# Single mutations in a minibinder against a LamB/YcsF family protein

A lysine stood out in the binding site of the target, a LamB/YcsF family protein from Pleosporales. Set in a strand among several histidines, it offered both a charged side chain and a backbone available for pairing. The starting design, a 64-residue minibinder, used both. Its first and second strands paired with target strands, while its third and fourth lay against a target helix.

Target sequence: MSPEELTAMTRYQVGALKAFLDAEGMPLHHVKPHGVLYGMMYRDKEVCRAVYEGVPKGITVFGLAGTLHEEIAKELGLPFVAELYGDVKYSKDGTLVIDRKKKQFQTLAEEAQAHIKSQVENGSVTAVTGEDVQLPIGDHQVSLCCHSDSPGAIEIVTAARLIIDQFNKKHFSL

Starting binder sequence: DDDDSEINFFLLKKGQKPPDLVAGVTLDFEDDDDDDDLRLDKATLTIQTKEGQVRRLTLEFKKN

Here is the predicted structure of the unmutated complex.
Amino acid sequence: MSPEELTAMTRYQVGALKAFLDAEGMPLHHVKPHGVLYGMMYRDKEVCRAVYEGVPKGITVFGLAGTLHEEIAKELGLPFVAELYGDVKYSKDGTLVIDRKKKQFQTLAEEAQAHIKSQVENGSVTAVTGEDVQLPIGDHQVSLCCHSDSPGAIEIVTAARLIIDQFNKKHFSL
Amino acid sequence: DDDDSEINFFLLKKGQKPPDLVAGVTLDFEDDDDDDDLRLDKATLTIQTKEGQVRRLTLEFKKN
């Protein structure tokens, strides 16, 4: 697929769904590439630029801080929200580990809780190889993503809500 | 409630309040191993309330 085709398909998809929001008077908050595309975009600058050029001006994109996602969003002037993942493990370079063969994320609430807490409170994770990795979130807004279709998802989502609500209350208390 | 793969939690900065509704578009493309072309699979509109209720609309596209 050429860069022009990728841009056109992105613009078409987002435009079609944005029209539904416009009919209801709702603002489009963000656009997020998913799955294979998400990973290709942090590895290939041309792919990342082509997709983001299809995003309406002024619309926020979600991505990994310190990767091409952030670099290209800045280049194109798109607002950026840094993503954290409560139920996905990281590589030592700060990118995500997705194991299609296992089809499972972290399944123990205590493991997910520590994983989420480290990211929310310290901006860091322990990589699958054992290193502590500082995620370069900086001053970006942050969204933590959890997946609802995996075993243990209820426990993970519950832990995420508790930790994030406590974090937000602590930083919002005025 | 539709079960879907992603739920987003926002970290608030000081003085920030959660929005009542968050409407996001997720773009999924598939990689066809047989022909190595990136193809559009679907796009999903997700509307998430601050209470955690989620509504989704999915547009699926056929290849070609």
């Amino acid at each position: 697929m050429s860069p022009e085709e990728l841009t056109a398909m992105t613009r078409y998809q987002v435009g079609a769904l944005k029209a539904f929001l416009d009919a209801e008077g709702m603002p489009l908050h963000h656009v997020k590439p998913h799955g294979v595309l998400y990973g290709m975009m942090y590895r290939d600058k041309e792919v990342c630029r082509a997709v983001y050029e299809g995003v309406p001006k002024g619309i926020t994109v979600f991505g990994l801080a310190g990767t091409l996602h952030e670099e290209i969003a800045k280049e194109l002037g798109l607002p950026f929200v840094a993503e954290l993942y409560g139920d996905v493990k990281y590589s030592k370079d700060g990118t995500l580990v997705i194991d299609r063969k296992k089809k499972q994320f972290q399944t123990l609430a205590e493991e997910a809780q520590a994983h989420i807490k480290s990211q929310v409170e310290n901006g860091s994770v322990t990589a699958v190889t054992g290193e502590d990795v500082q995620l370069p979130i900086g001053d970006h807004q942050v969204s933590l993503c959890c997946h609802s279709d995996s075993p243990g998802a209820i426990e993970i989502v519950t832990a995420a809500r508790l930790i994030i609500d406590q974090f937000n209350k602590k930083h919002f208390s005025l | 409630d539709d079960d879907d793969s992603e739920i987003n939690f926002f970290l608030l900065k000081k003085g920030q309040k959660p929005p009542d509704l968050v409407a996001g578009v997720t773009l999924d493309f598939e990689d066809d191993d047989d022909d190595d072309d990136l193809r559009l699979d679907k796009a999903t509109l997700t509307i998430q309330t601050k209470e955690g209720q989620v509504r989704r609309l999915t547009l699926e596209f056929k290849k070609n």

All structures and binding outcomes described here were computed rather than measured. Each design added one mutation to the baseline, meaning the best binder up to that point, and was compared with it.

## 1. L57F

The binder was changed by L57F, with no net effect on predicted binding. In the binder's fourth strand, Leu57 had rested against target Phe20, whereas the bulkier phenylalanine found no steady partner. Elsewhere, binder Asp31 gained a salt bridge with target Arg100. The two changes may have offset each other, or both may have mattered little. The starting design remained the baseline.

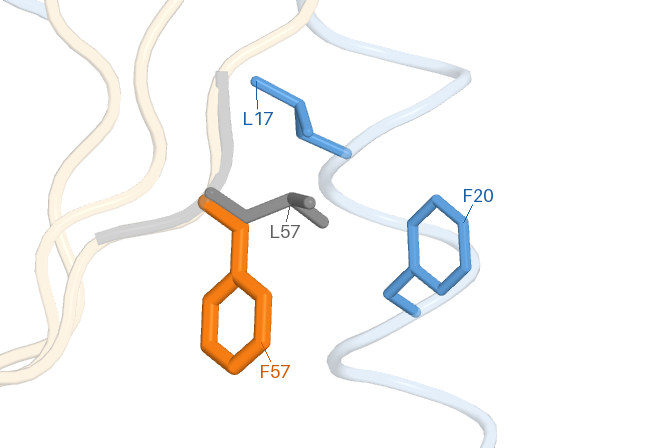
L57F near target Leu17 and Phe20, with the old side chain in gray, the new one in orange and target residues in blue. These views use one predicted model apiece and draw its polar contacts as dashes; the text goes by what most predictions agree on, which may be fewer bonds.

## 2. G15S

Predicted affinity was maintained after G15S. Neither glycine nor serine at this binder loop position made lasting contact with the target, so the added hydroxyl apparently had nothing to engage there. Binder Ile47 gained contact with target Met26, and binder Ile7 lost its packing against target Ser148. The mutation was not kept.

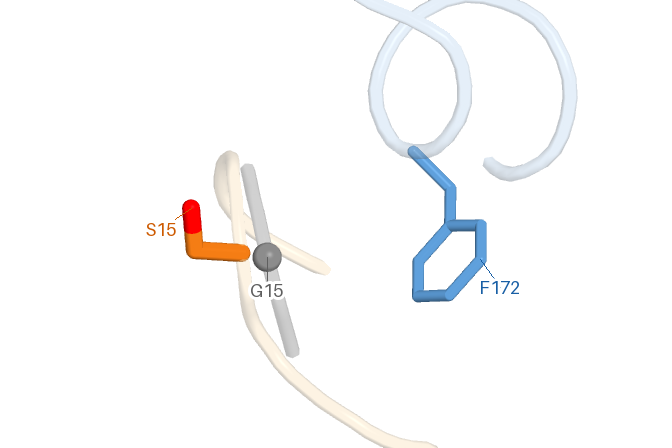
G15S shown with target Phe172.

## 3. K14E

The K14E design showed essentially unchanged binding in the model. Binder Lys14, in the same loop, only grazed target His171, and glutamate did likewise. Tolerance of a full charge reversal suggested that this side chain contributed little electrostatic attraction. The baseline retained lysine.

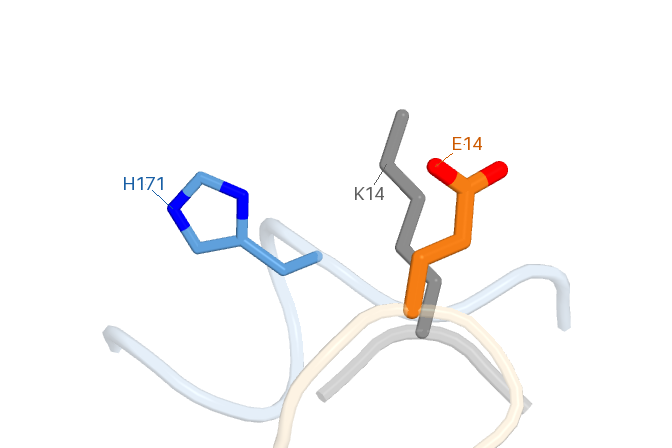
K14E shown with target His171.

## 4. F10Y

F10Y tied with the baseline in predicted binding. Phe10, in the binder's first strand, had lain against target His29, Phe62 and Ser143, with a hydrogen bond from its backbone to target Asn168. Tyrosine preserved all of these except the His29 contact, and its hydroxyl added no bond to the target. The shared aromatic ring probably did the useful work, and Phe10 stayed.

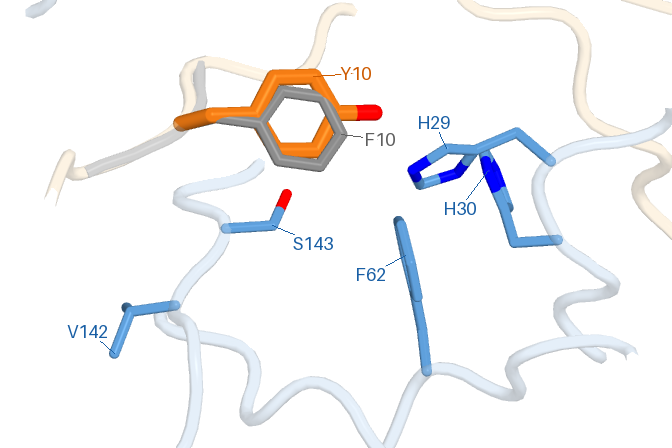
F10Y among target His29, His30, Phe62, Val142 and Ser143.

## 5. V25I

The computed effect of V25I on binding was neutral. Val25, in the binder's second strand, had touched target Leu17 and Leu28 while pairing through its backbone with target His30 and Lys32. Isoleucine kept this arrangement and also reached target Val14. Binder Asp31 formed a salt bridge with target Arg100, but binder Asp3 came close to the like charge of target Asp149. That repulsion may have cancelled any gain, and the mutation was not adopted.

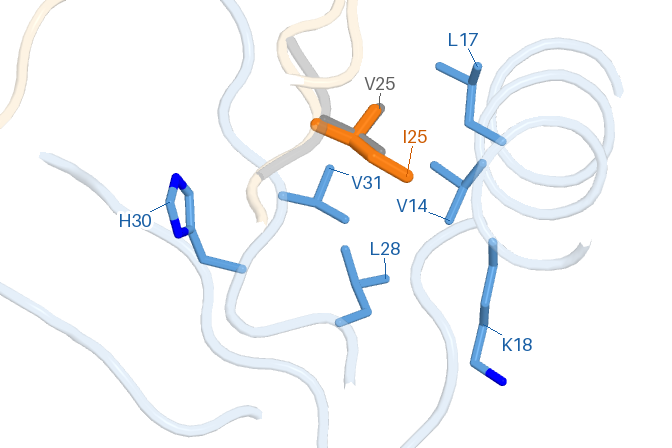
V25I among target Val14, Leu17, Lys18, Leu28, His30 and Val31.

## 6. Q16V

With Q16V, the binder was predicted to grip the target about as tightly as the baseline did. Its loop residue Gln16 had only brushed target Gln141 and Phe172, and the shorter valine held no stable contact. Binder Lys14 and Ile47 gained contact with target Phe172 and Met26, respectively. Meanwhile, binder Phe9 lost contact with target Cys146, and binder Lys13 lost a hydrogen bond to the backbone of target His140. The baseline stood.

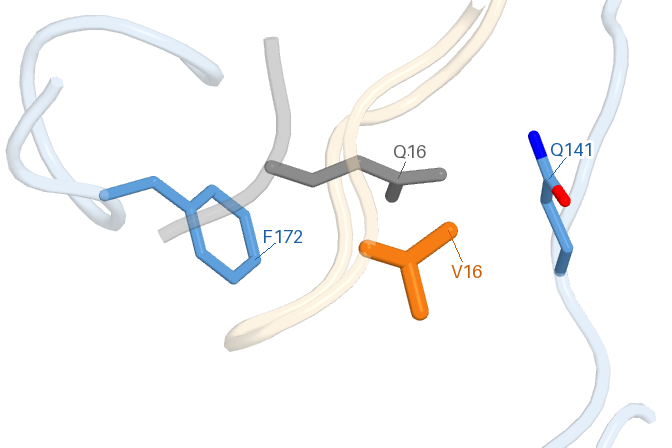
Q16V shown with target Gln141 and Phe172.

## 7. K14Q

Introducing K14Q brought no net change in modelled binding. A marginal contact between the binder's lysine and target His171 gave way to an equally marginal one between glutamine and target Leu174. Positive, negative and neutral side chains had now performed alike, as expected of a loop position at the rim of an interface. Lys14 was retained.

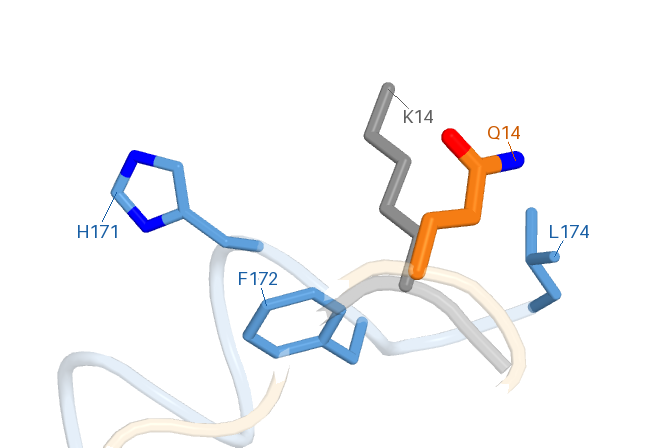
K14Q shown with target His171, Phe172 and Leu174.

## 8. G52D

Predicted affinity increased after G52D. Gly52, in the binder's fourth strand, had scarcely reached target Arg161, whereas aspartate formed a salt bridge with it. This helix arginine already touched binder Phe9, and pairing its charge with a carboxylate was the likeliest source of the gain. Binder Leu40 also acquired contact with target Thr10 and a backbone hydrogen bond to target Gln13. G52D was carried forward in the new baseline.

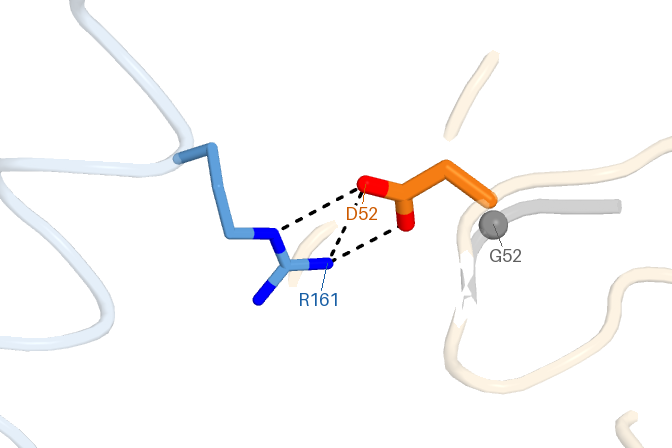
G52D shown with target Arg161.

## 9. A23L

The A23L design showed reduced binding in the model. Ala23, in the binder's second strand, had set its methyl group against target Leu21 and paired its backbone with target His29. With leucine, the binder could not be placed reliably, so no new contacts could be read. The larger side chain plausibly lacked room and disturbed the strand pairing. The mutation was discarded.

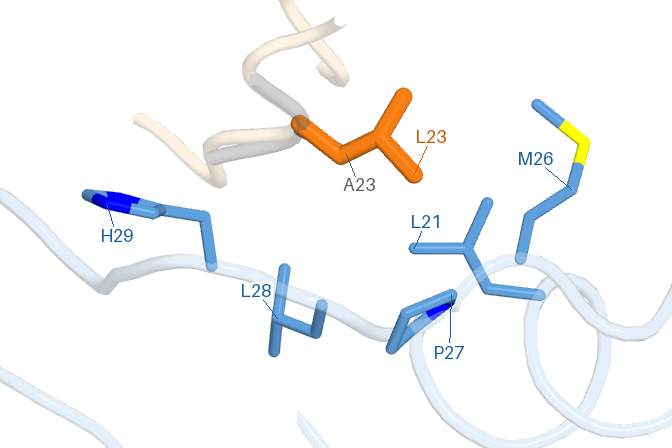
A23L among target Leu21, Met26, Pro27, Leu28 and His29.

## 10. D37I

D37I finished level with the baseline in predicted binding. At this binder loop position, aspartate and isoleucine both made only glancing contact with target Met1, so the added hydrophobic surface apparently found little to bury itself against. Binder Leu40 lost contact with target Thr10 at no evident cost. Asp37 stayed.

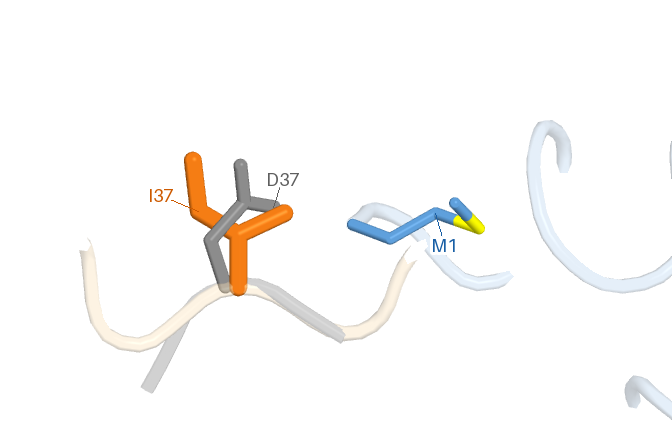
D37I shown with target Met1.

## 11. K14R

K14R had no appreciable effect on computed binding. Like the lysine before it, the binder's arginine merely skimmed target His171, and its guanidinium group found no bonding partner on the target. Binder Glu6 lost its packing against target His147. The loop position again appeared indifferent to the side chain tried, and the baseline was unchanged.

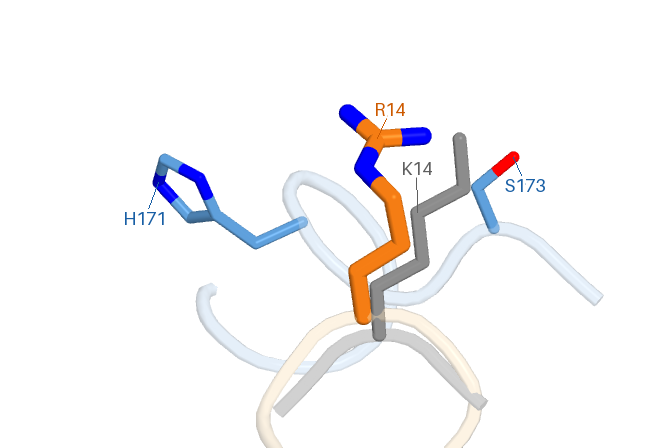
K14R shown with target His171 and Ser173.

## 12. S5I

Once S5I was made, the binder was predicted to hold the target more tightly than the baseline did. Ser5, just before the binder's first strand, had hydrogen-bonded to target Ser148 through both backbone and side chain. Isoleucine kept only the backbone bonds. Binder Asp4 gained contact with target Asp149, while binder Glu6 lost its hydrogen bond to target His34.

These contacts did not readily explain the gain. One possibility was that isoleucine, whose β-branched side chain favors an extended backbone, steadied the approach to the strand. S5I joined G52D in the baseline.

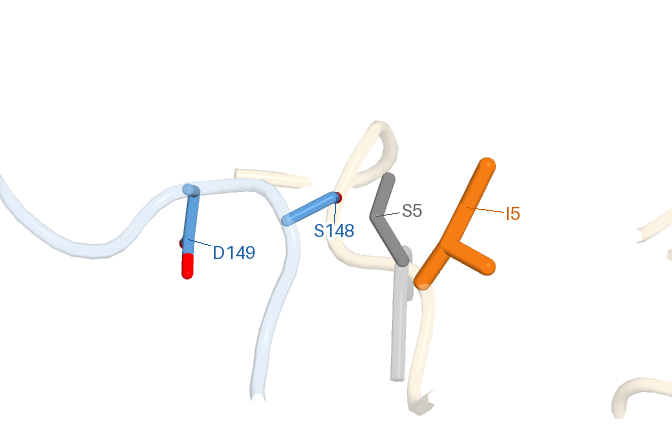
S5I shown with target Ser148 and Asp149.

## 13. L45K

The binder was changed by L45K, and a severe impairment of predicted binding followed. Leu45, in its third strand, had nestled against Leu17 and Leu21 on the target helix. The lysine design yielded no trustworthy arrangement of the complex. A charged amine facing these leucines would have to shed water without gaining a partner, which probably accounted for the loss. Leu45 was retained.

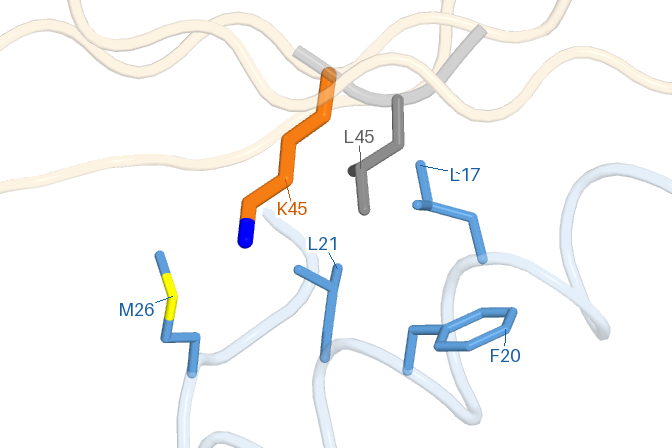
L45K among target Leu17, Phe20, Leu21 and Met26.

## 14. L27F

Relative to the baseline, predicted affinity decreased after L27F. Leu27, in the binder's second strand, had touched target Val31 and paired through its backbone with target Lys32 and His34. Phenylalanine kept these interactions and added target Thr10, Gln13, Val14 and Pro33, and binder Glu6 regained its bond to target His34.

However, binder Thr26, Phe29 and Leu40 lost contact with target His34, Met40 and Leu6, respectively. The ring may have acted as a wedge, touching more of the target locally while spoiling the surrounding fit. The mutation was dropped.

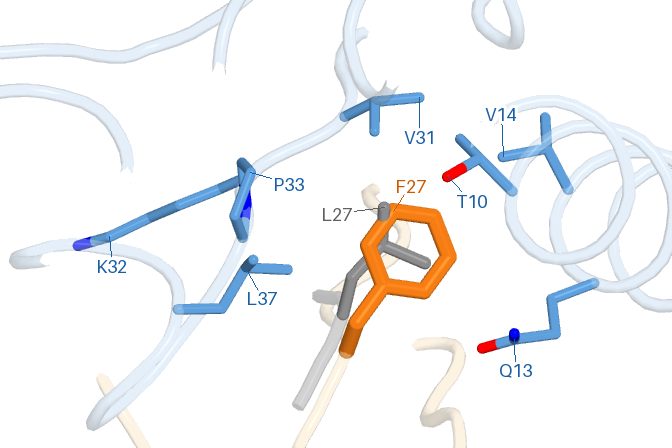
L27F among target Thr10, Gln13, Val14, Val31, Lys32, Pro33 and Leu37.

## 15. L27V

The L27V design showed about the same predicted binding as the baseline. Valine gave up the contact with target Val31 but preserved the backbone pairing. Target His34 gained a hydrogen bond from binder Glu6, while losing one from binder Asp28 and its contact with binder Thr26. Binder Val25 reached target Val14, and binder Leu40 ceased to pack against target Gln13.

The position thus seemed to tolerate a smaller side chain better than a larger one. Because the Thr26 contact disappeared with both replacements, its loss alone could not explain the phenylalanine result. Leu27 stayed.

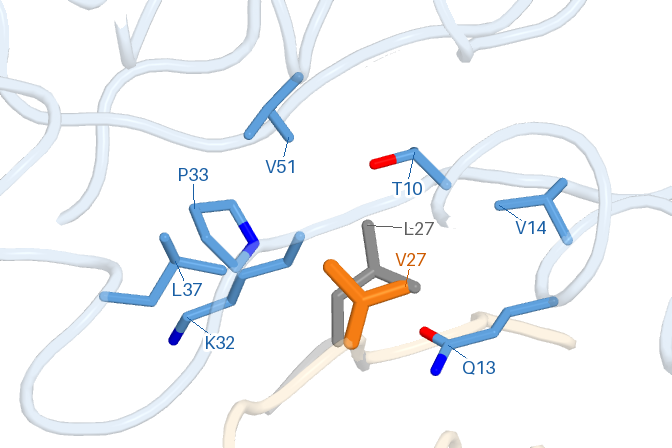
L27V among target Thr10, Gln13, Val14, Lys32, Pro33, Leu37 and Val51.

## 16. L45V

Between L45V and the baseline, the advantage in predicted binding went to the baseline. Valine still touched target Leu17 and Leu21, and the only contact lost was between binder Phe29 and target Met40, so the contacts offered little explanation. The shorter side chain may have filled the space against the helix less completely. Together with L45K, this suggested a need for both hydrophobicity and reach. The mutation was rejected.

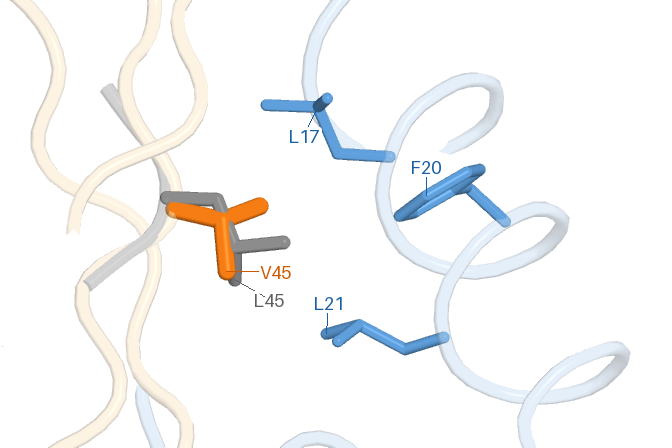
L45V shown with target Leu17, Phe20 and Leu21.

## 17. L38Q

The modelled effect of L38Q on binding was negligible. Leu38, in a binder loop, had leaned on target Met40, whereas glutamine made only faint contact with target Met1, Val36 and Met40. Binder Glu6 recovered its hydrogen bond to target His34. Either that bond compensated or the leucine contact was worth little in this baseline, which remained in place.

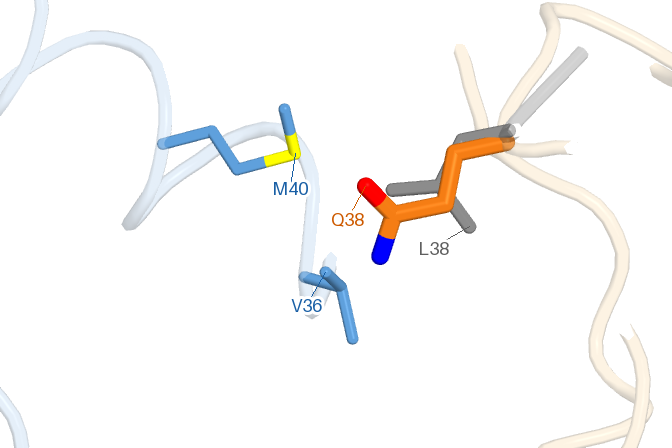
L38Q shown with target Val36 and Met40.

## 18. F29G

With F29G, the binder was predicted to grip the target far more tightly than the baseline did. Phe29, in the binder's second strand, had pressed against target Leu6, Leu37 and Met40, while glycine only grazed target Val36 and Leu37. Other binder residues gained contacts: Leu38 with target Leu6, Leu40 with target Leu37, and Thr26 with target Lys32. Binder Leu40 lost its packing against target Gln13.

The binder's leucines thus took up partners of the missing ring. This suggested that phenylalanine had obstructed a better fit, although the backbone freedom of glycine could also have helped. The mutation was kept.

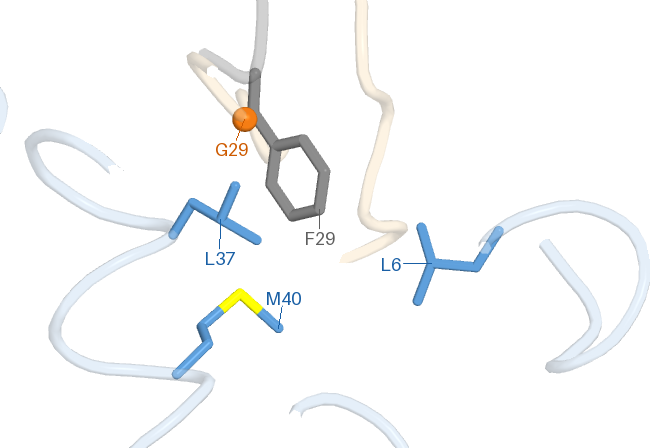
F29G shown with target Leu6, Leu37 and Met40.

## The resulting binder and the target's preferences

The best design overall combined S5I, F29G and G52D. Its predicted binding was far better than that of the starting design, and its interface was modelled with confidence.

Final binder sequence: DDDDIEINFFLLKKGQKPPDLVAGVTLDGEDDDDDDDLRLDKATLTIQTKEDQVRRLTLEFKKN

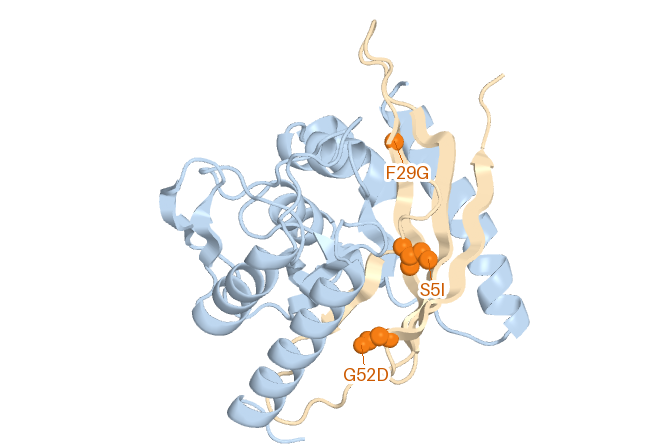
The whole final complex, with the target in pale blue, the binder in pale orange and the side chains that differ from the start as orange spheres.

The predictions favored a binder built on backbone pairing. Binder Ile5, Ile7, Phe9 and Leu11 bonded to target Ser148, Cys146, Leu144 and Val142, while binder Ala23, Val25 and Leu27 followed the target from His29 to His34. Binder Phe9 and Leu11 also supplied hydrophobic packing around target Ile164, and binder Glu6 formed a salt bridge with the prominent target lysine, Lys32, although those binder side chains were never varied.

Among the binder positions tested, the predictions favored leucine at 45 against target Leu17 and Leu21, aspartate at 52 opposite target Arg161, and isoleucine over serine at 5. They preferred small residues at 23 and 29, and accepted medium aliphatic side chains at 25 and 27 and either phenylalanine or tyrosine at 10. The mutations tried at 14, 15, 16, 37, 38 and 57 made little difference. They disfavored a charged or shortened side chain at 45, leucine at 23, and phenylalanine at 27 or 29, even though the ring touched more of the target than its smaller alternatives did.